Mutating a nanobody against a RelE/ParE family toxin

The starting design is a 118-residue nanobody that sits against the helices and one strand of a type II toxin-antitoxin system RelE/ParE family toxin from Flavobacteriaceae. All structures and binding effects described here are predicted by computation, not measured.

Target sequence: MGFKVLMLREAVVELHVAECYFASKNLSREFLNDFARQLQFLKTTPYSFQVRYRGIRTLNFEQFNYSIHYKVDEEEVVIYRILNQRQNF

Starting nanobody, numbered sequentially rather than by an antibody scheme: QVQLVESGGGLVQPGGSLRLSCVDSRSKISGYLWNWYRQAPGKERELVAALIFDIIEYYADSVKGRFTISRDNAKNTVYLQMRDLKPEDTAVYYCNLRLGPGGESGPWGQGTQVTVSS

Predicted starting complex, target first:
């Protein structure tokens, strides 16, 4: 049993844009593997990361300068944004 | 040549249900991003649902709460369960695999027609 993970359209677009950027550097596989590792935390222990603003939690990538911005609502995790850590949210 | 094959379409009345299937003829489905698209006559193909790493579900606003994407790894099949169908869901539905380890979108298949009319 775990949390259902959903993604807003903006986050899907942001993931795709980041993947394309890293594909030009031959790093898309590594980027997506990092994302996949973070997804396991979201599916199993989404409350483990602190709320930063307006109920939004953030979870950093391990090897890339990106963060997943998400909320937990009942047994669902909703990913709102996937942003470079230097960006304002 | 390897090709995804869609099936399960048909004619239904408004409020009805259908389950679409997508099978990879290579017998090994490996990939990161499974998608269902649809295309109505005279319109552009639009993304309807996606399953990312078998974990993340995405749905277009027009189908959220009515459609469900899922995968059966044992059968190498991805499904789109459609409930509470509406006339505006009428389209040819296509599945697509992106961002796989062997790394590309395949060609579009012929799709499966869904027609919702009273």
């Amino acid at each position: 049993m775990g949390f259902k993970v959903l993604m807003l359209r903006e986050a899907v677009v942001e993931l795709h844009v980041a993947e394309c950027y890293f594909a030009s550097k031959n790093l898309s596989r590594e980027f997506l593997n990092d994302f996949a590792r973070q997804l396991q935390f979201l599916k199993t222990t989404p409350y483990s990361f602190q709320v930063r603003y307006r109920g939004i939690r953030t979870l950093n990538f391990e090897q890339f300068n990106y963060s997943i911005h998400y909320k937990v609502d009942e047994e669902e995790v909703v990913i709102y944004r996937i942003l470079n850590q230097r960006q304002n949210f | 040549q390897v090709q995804l094959v869609e099936s399960g379409g048909g004619l239904v009345q408004p409020g009805g249900s259908l389950r679409l299937s997508c099978v990879d003829s290579r017998s090994k489905i490996s990939g990161y991003l499974w998608n269902w698209y649809r295309q109505a006559p005279g319109k552009e193909r639009e993304l309807v649902a996606a399953l990312i790493f078998d974990i993340i579900e995405y749905y277009a606003d027009s189908v959220k709460g009515r459609f469900t994407i899922s995968r059966d790894n044992a059968k190498n099949t991805v499904y789109l369960q459609m409930r509470d169908l509406k006339p505006e869901d009428t389209a040819v539905y296509y599945c697509n695999l992106r961002l796989g380890p062997g790394g590309e979108s395949g060609p579009w298949g012929q799709g499966t027609q869904v027609t919702v009319s009273s």

CDR2 supplies most of the interface. Its Phe53, Ile55 and Ile56 cover a largely hydrophobic patch that includes target Val5, Met7, Leu32, Phe35 and Leu39. Binder Glu57 forms a salt bridge with target Lys4 and pairs backbones with target Val5. From CDR3, Arg98 hydrogen-bonds to target His16.

Trial 1 makes Tyr58→Asn + Leu99→Ala, and predicted affinity goes down. Binder Tyr58 normally hydrogen-bonds to target Arg9 and rests on target Val12, while binder Leu99 meets target Glu19 and Leu32. Shorter side chains may give up that packing, but the variant cannot be placed reliably, so its contacts are unknown. The starting design remains the running best, which only an improvement replaces.

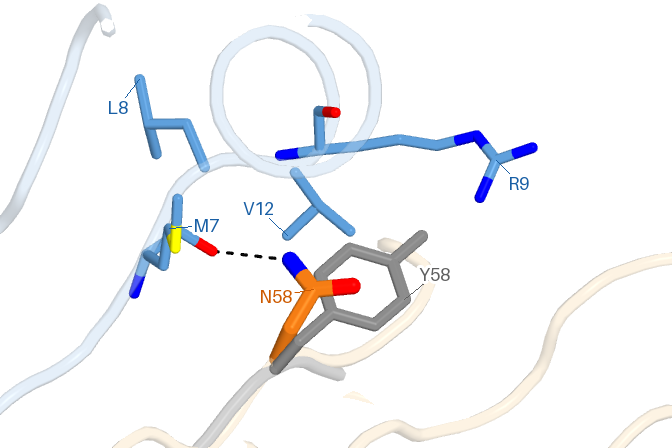
Tyr58→Asn beside target Arg9 and Val12, with the old side chain gray, the new one orange and target residues blue. The close-ups each come from a single predicted structure, whose polar contacts are dashed; some don't hold up in repeat predictions, and the text doesn't count them.

In trial 2, predicted affinity following Ile56→Phe + Glu57→Met turns out lower. No dependable pose emerges. A ring may crowd the space among target Val5, Met7, Phe35 and Leu39, and methionine cannot keep the salt bridge to target Lys4. Either could be responsible.

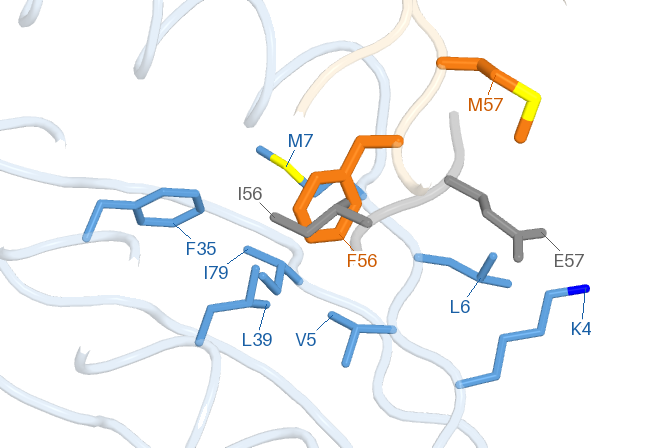
Ile56→Phe + Glu57→Met near target Lys4, Val5, Met7 and Phe35.

With Phe53→Tyr + Tyr58→Val in trial 3, the modelled association seems to hold. The new tyrosine keeps target Phe35, Ala36 and Leu39 but loses Leu32, and the valine keeps only target Val12. Binder Tyr59 picks up target Leu6, perhaps compensating, while binder Leu99 loses its packing. Neither mutation is kept.

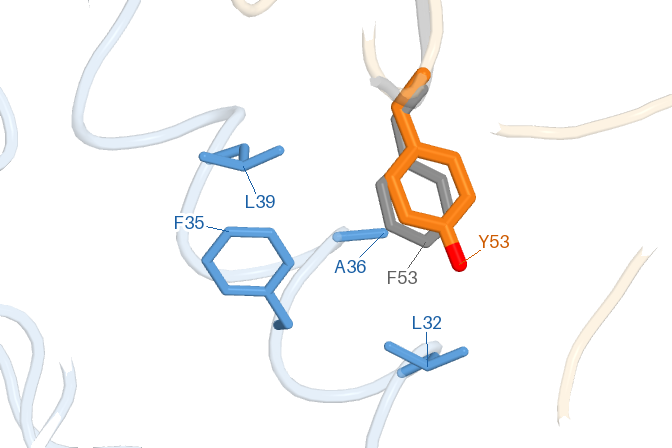
Phe53→Tyr with target Leu32, Phe35, Ala36 and Leu39.

Trial 4 assesses Phe53→Trp + Leu99→Met, and the variant is predicted to bind less strongly than the running best. Both original residues touch target Leu32. Tryptophan may be too bulky for that helix face, although there is no trustworthy pose to confirm it.

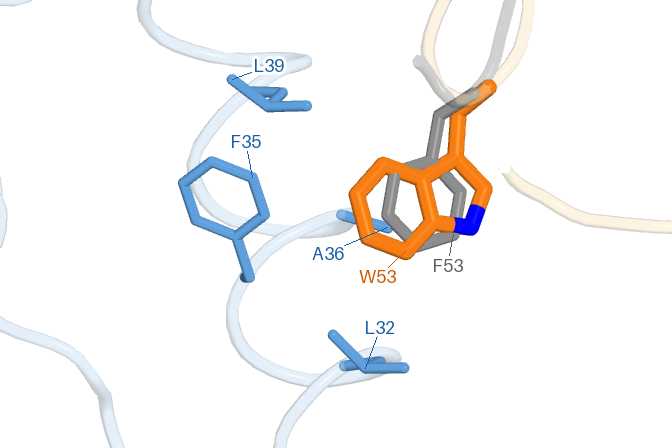
Phe53→Trp with target Leu32, Phe35, Ala36 and Leu39.

Swapped into the running best in trial 5, Tyr58→Leu impairs predicted binding. It removes the ring and hydroxyl facing target Arg9 and Val12, and the binder's placement becomes uncertain. Valine is tolerated in trial 3, alongside another mutation, so losing the ring is not a full explanation.

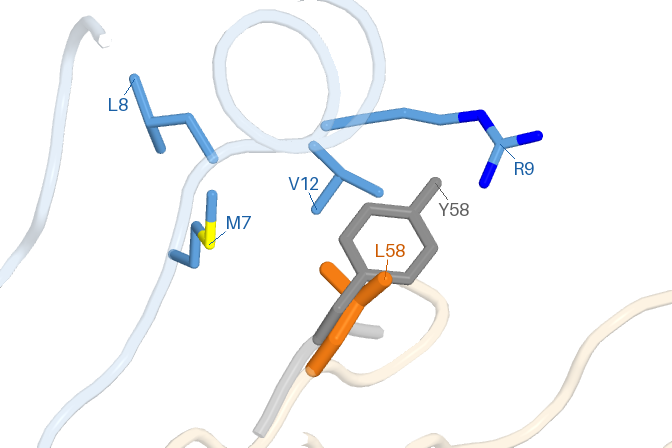
Tyr58→Leu near target Arg9 and Val12.

Trial 6 makes Ile55→Trp + Ile56→Tyr, and computed affinity falls. Both isoleucines lie against target Val5 and Leu39. The model finds no settled arrangement for the variant, plausibly because large aromatics overfill an already occupied surface.

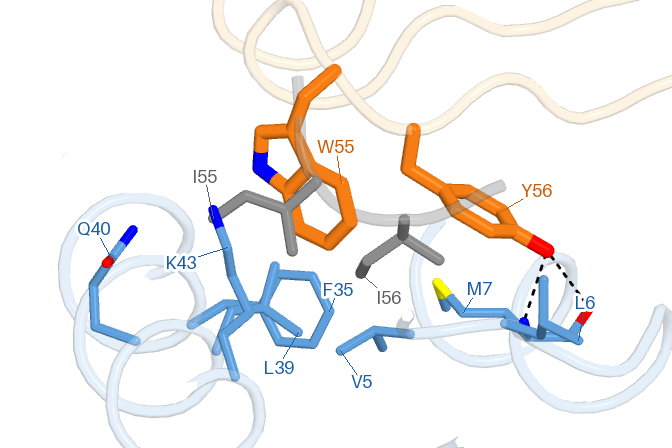
Ile55→Trp + Ile56→Tyr near target Val5, Met7, Leu39 and Lys43.

In trial 7, predicted affinity following Phe53→Tyr + Tyr58→Arg comes out lower. This variant differs from that of trial 3 only at position 58, which points to the arginine. Repulsion from target Arg9 is a reasonable guess, though the new contacts are unresolved.

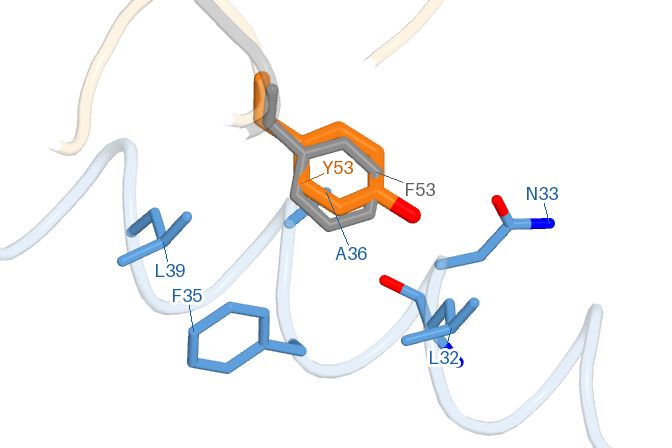
Phe53→Tyr beside target Leu32, Asn33, Phe35, Ala36 and Leu39.

With Tyr59→Trp in trial 8, the modelled association seems to deteriorate. The tyrosine has no consistent target contact in the running best and the variant has no clear pose, so contacts do not explain this result.

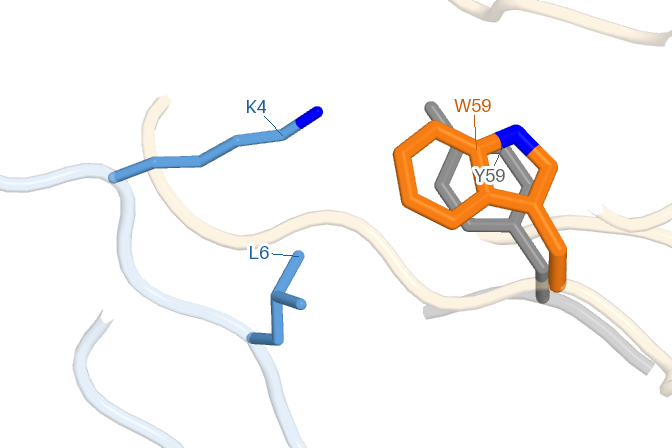
Tyr59→Trp near target Lys4 and Leu6.

Trial 9 assesses Ile52→Trp + Ile55→Gln, which is expected to bind less strongly than the running best. Binder Ile52 only grazes target Met7, whereas binder Ile55 lies on target Val5, Leu39 and Lys43. Added bulk at one site or polarity at the other could disturb this patch, but the variant's geometry is uncertain.

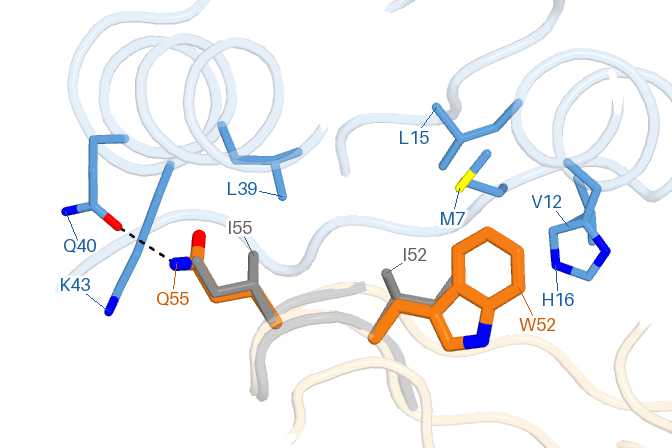
Ile52→Trp + Ile55→Gln near target Met7, Leu15, Leu39 and Lys43.

Introduced in trial 10, Ile52→Lys + Ile55→Leu weakens predicted binding. No reliable complex results. Lysine may bring a poorly solvated charge next to target Met7, and leucine's different branching may fit target Leu39 less well.

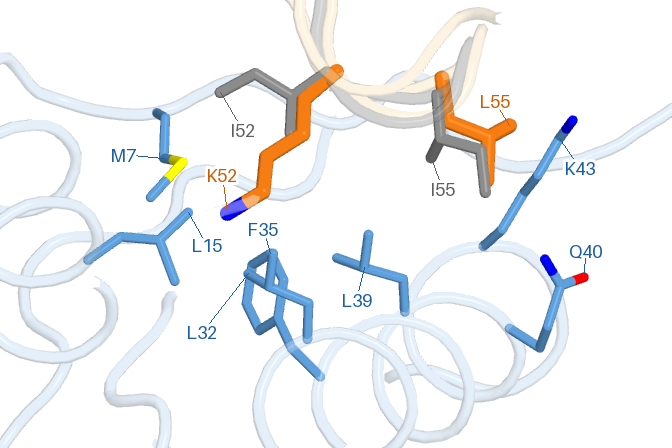
Ile52→Lys + Ile55→Leu, laid onto the earlier design's pose, near target Met7, Leu15, Leu39 and Lys43.

Trial 11 makes Gly100→Met + Pro101→Gly, and predicted affinity goes up. Neither original residue engages the target steadily. Now the methionine lies against target Arg29 and Leu32, and the glycine backbone hydrogen-bonds to target Ser28. Binder Tyr32 gains target Glu19 and binder Ile52 gains target Met7 and Leu15, while binder Leu99 loses its packing. Removing proline may let CDR3 deliver the new hydrophobic side chain, but the two effects cannot be separated. Both mutations are carried forward.

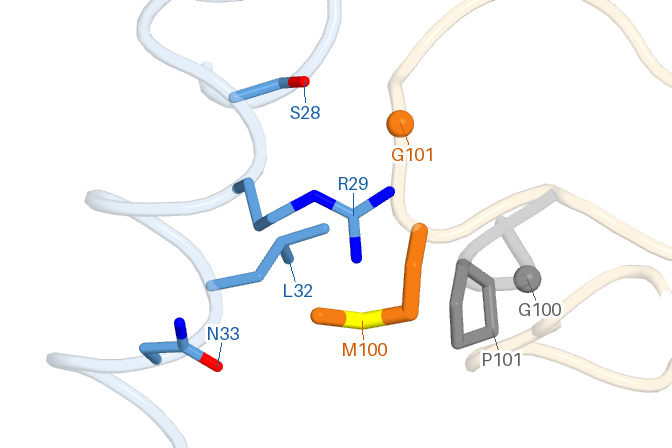
Gly100→Met + Pro101→Gly beside target Ser28, Arg29 and Leu32.

In trial 12, computed affinity following Tyr58→Phe + Gly103→Asp is essentially unchanged. Phenylalanine covers target Arg9 and Val12 just like the tyrosine, which by now lacks its hydrogen bond, and position 103 stays disengaged. The backbone of binder Gly102 gains a bond to target Glu19, while the recent contacts of binder Tyr32 and Gly101 disappear. The pair is set aside.

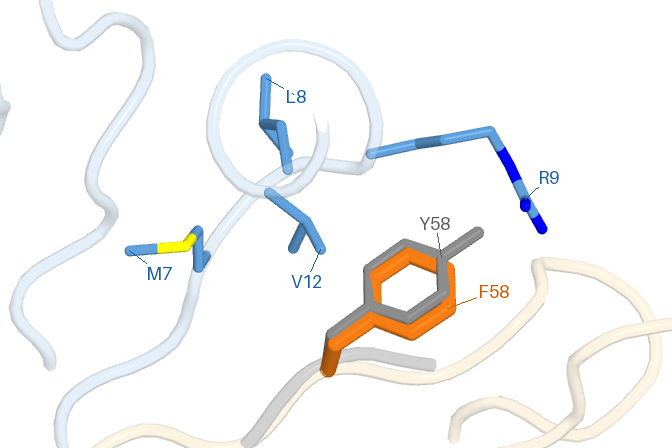
Tyr58→Phe near target Arg9 and Val12.

With Ile56→Ala in trial 13, the modelled association seems to improve greatly. Alanine still touches target Val5, Met7 and Leu39, but no longer Leu6 or Phe35. Binder Ile52 also loses target Leu15, and binder Gly101 its bond to target Ser28. Lost contacts alone cannot explain a gain. One inference is that isoleucine is too large for CDR2 to seat comfortably, which fits the poorer results of both variants with aromatics here. Alanine joins the running best.

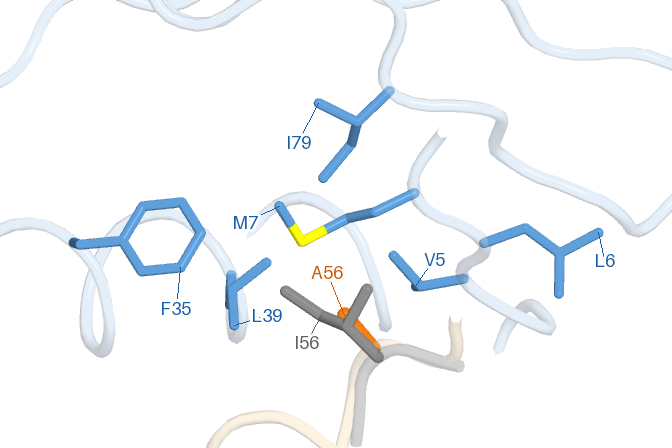
Ile56→Ala among target Val5, Met7, Phe35 and Leu39.

Trial 14 assesses Gly106→Ser, and the variant is predicted to bind about as strongly as the running best. Neither residue has a lasting target contact. A hydrogen bond appears between binder Tyr32 and target Glu19 without evident benefit, and glycine stays.

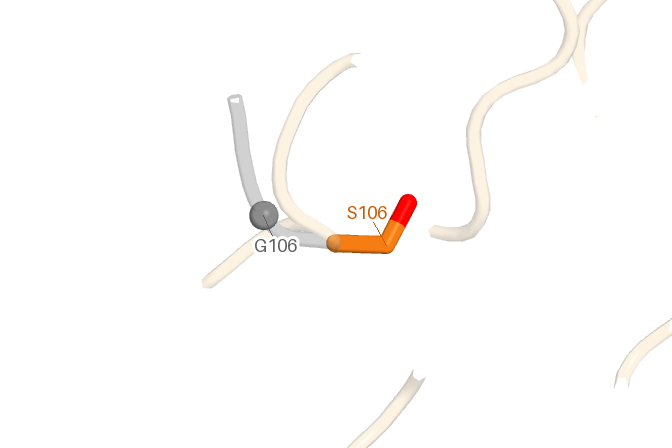
Gly106→Ser, with no target residue close enough to draw.

Swapped into the running best in trial 15, Leu33→Gln + Met100→Phe boosts predicted binding. Glutamine hydrogen-bonds to target His16, where leucine has no steady partner. Phenylalanine keeps methionine's contacts with target Arg29 and Leu32, perhaps offering a more rigid surface. Binder Tyr32 and the backbone of binder Gly102 gain hydrogen bonds to target Glu19, while binder Ala56 leaves target Val5. Either mutation could drive the gain, and both are kept.

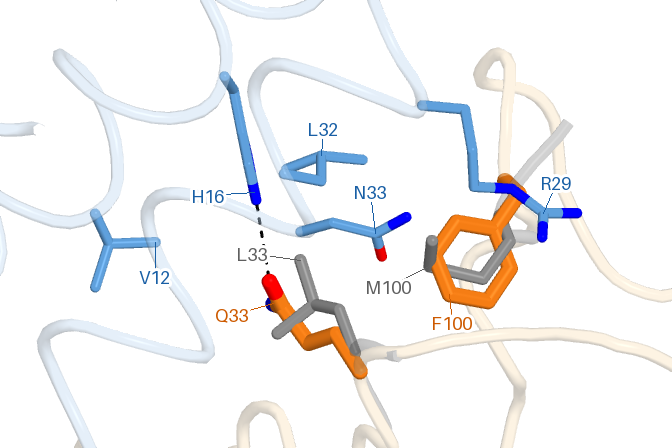
Leu33→Gln + Met100→Phe near target His16, Arg29 and Leu32.

Trial 16 makes Leu99→Met, and predicted affinity stays about level. Either side chain merely brushes target Glu19, suggesting that this position now contributes little. Leucine remains.

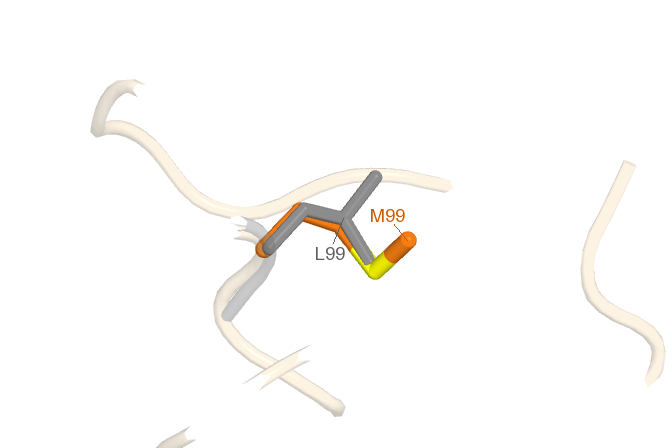
Leu99→Met, with no target residue near enough to show.

In trial 17, expected affinity following Tyr58→Phe turns out much the same. The ring retains target Arg9 and Val12 and adds Leu8. This single change suggests that the hydroxyl is dispensable at this stage, but it is not carried forward.

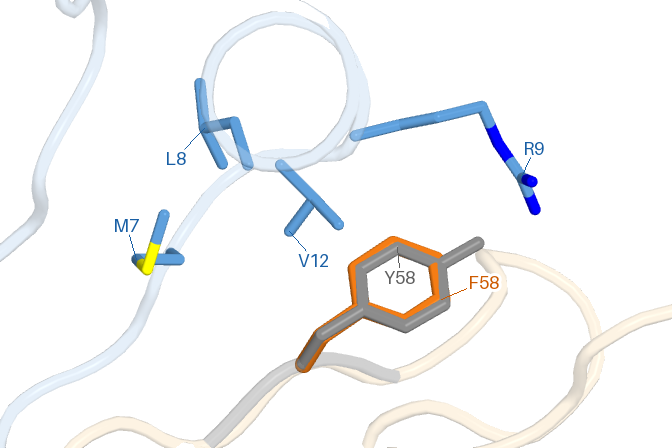
Tyr58→Phe beside target Leu8, Arg9 and Val12.

With Glu57→Leu + Leu99→Ile in trial 18, the modelled association seems to hold. Position 57 keeps its backbone hydrogen bonds to target Val5 and Met7, which need no particular side chain, and the running best has no salt bridge there to lose. The new leucine touches target Lys4 and Leu6 as binder Tyr59 loses the latter. Position 99 still only skims target Glu19. Neither mutation is adopted.

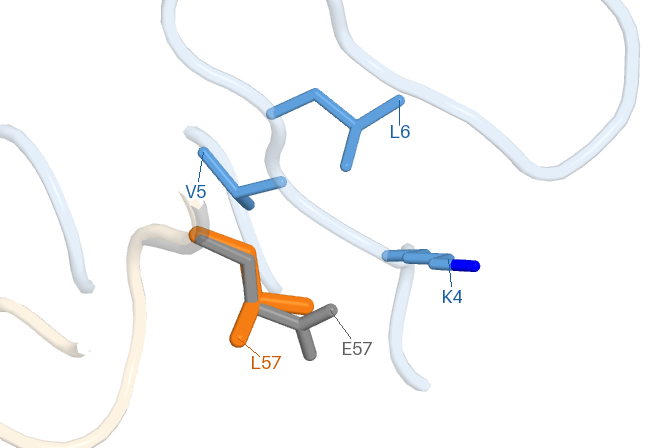
Glu57→Leu along target Lys4, Val5 and Leu6.

The overall best is the design from trial 15, which carries Leu33→Gln + Ile56→Ala + Gly100→Phe + Pro101→Gly. It has a confidently modelled interface and is predicted to bind far better than the start.

Final sequence: QVQLVESGGGLVQPGGSLRLSCVDSRSKISGYQWNWYRQAPGKERELVAALIFDIAEYYADSVKGRFTISRDNAKNTVYLQMRDLKPEDTAVYYCNLRLFGGGESGPWGQGTQVTVSS

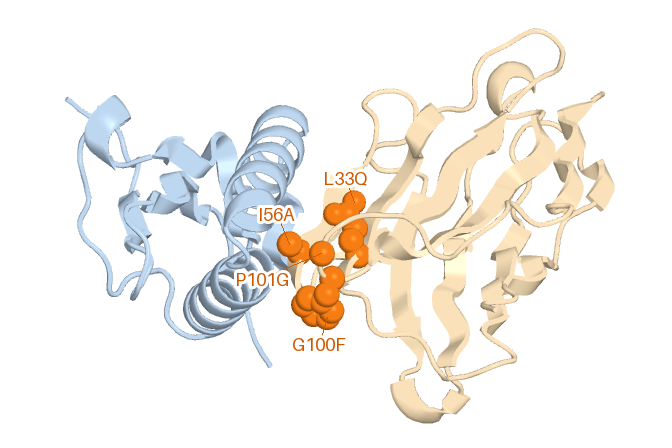
The final complex, with the target pale blue, the binder pale orange and side chains that differ from the start as orange spheres.

Against this target, the predictions favor a CDR2 that covers the hydrophobic patch without crowding it. That means binder Phe53 on target Leu32, Phe35, Ala36 and Leu39, isoleucines at 52 and 55, and above all a small alanine at 56, the only mutation to give a gain on its own. Binder position 57 pairs with the target strand through its backbone, and either tyrosine or phenylalanine at 58 covers target Arg9 and Val12.

Around this core, they favor a large hydrophobic residue at binder position 100, followed by glycine, against target Arg29 and Leu32. Binder Tyr32, Gln33, Arg98 and the Gly102 backbone supply polar partners for target His16 and Glu19. They disfavor leucine or arginine at binder position 58 and tryptophan at 59 and, on the weaker evidence of paired mutations, tryptophan at 52, 53 or 55, aromatics at 56, and lysine at 52 or glutamine at 55.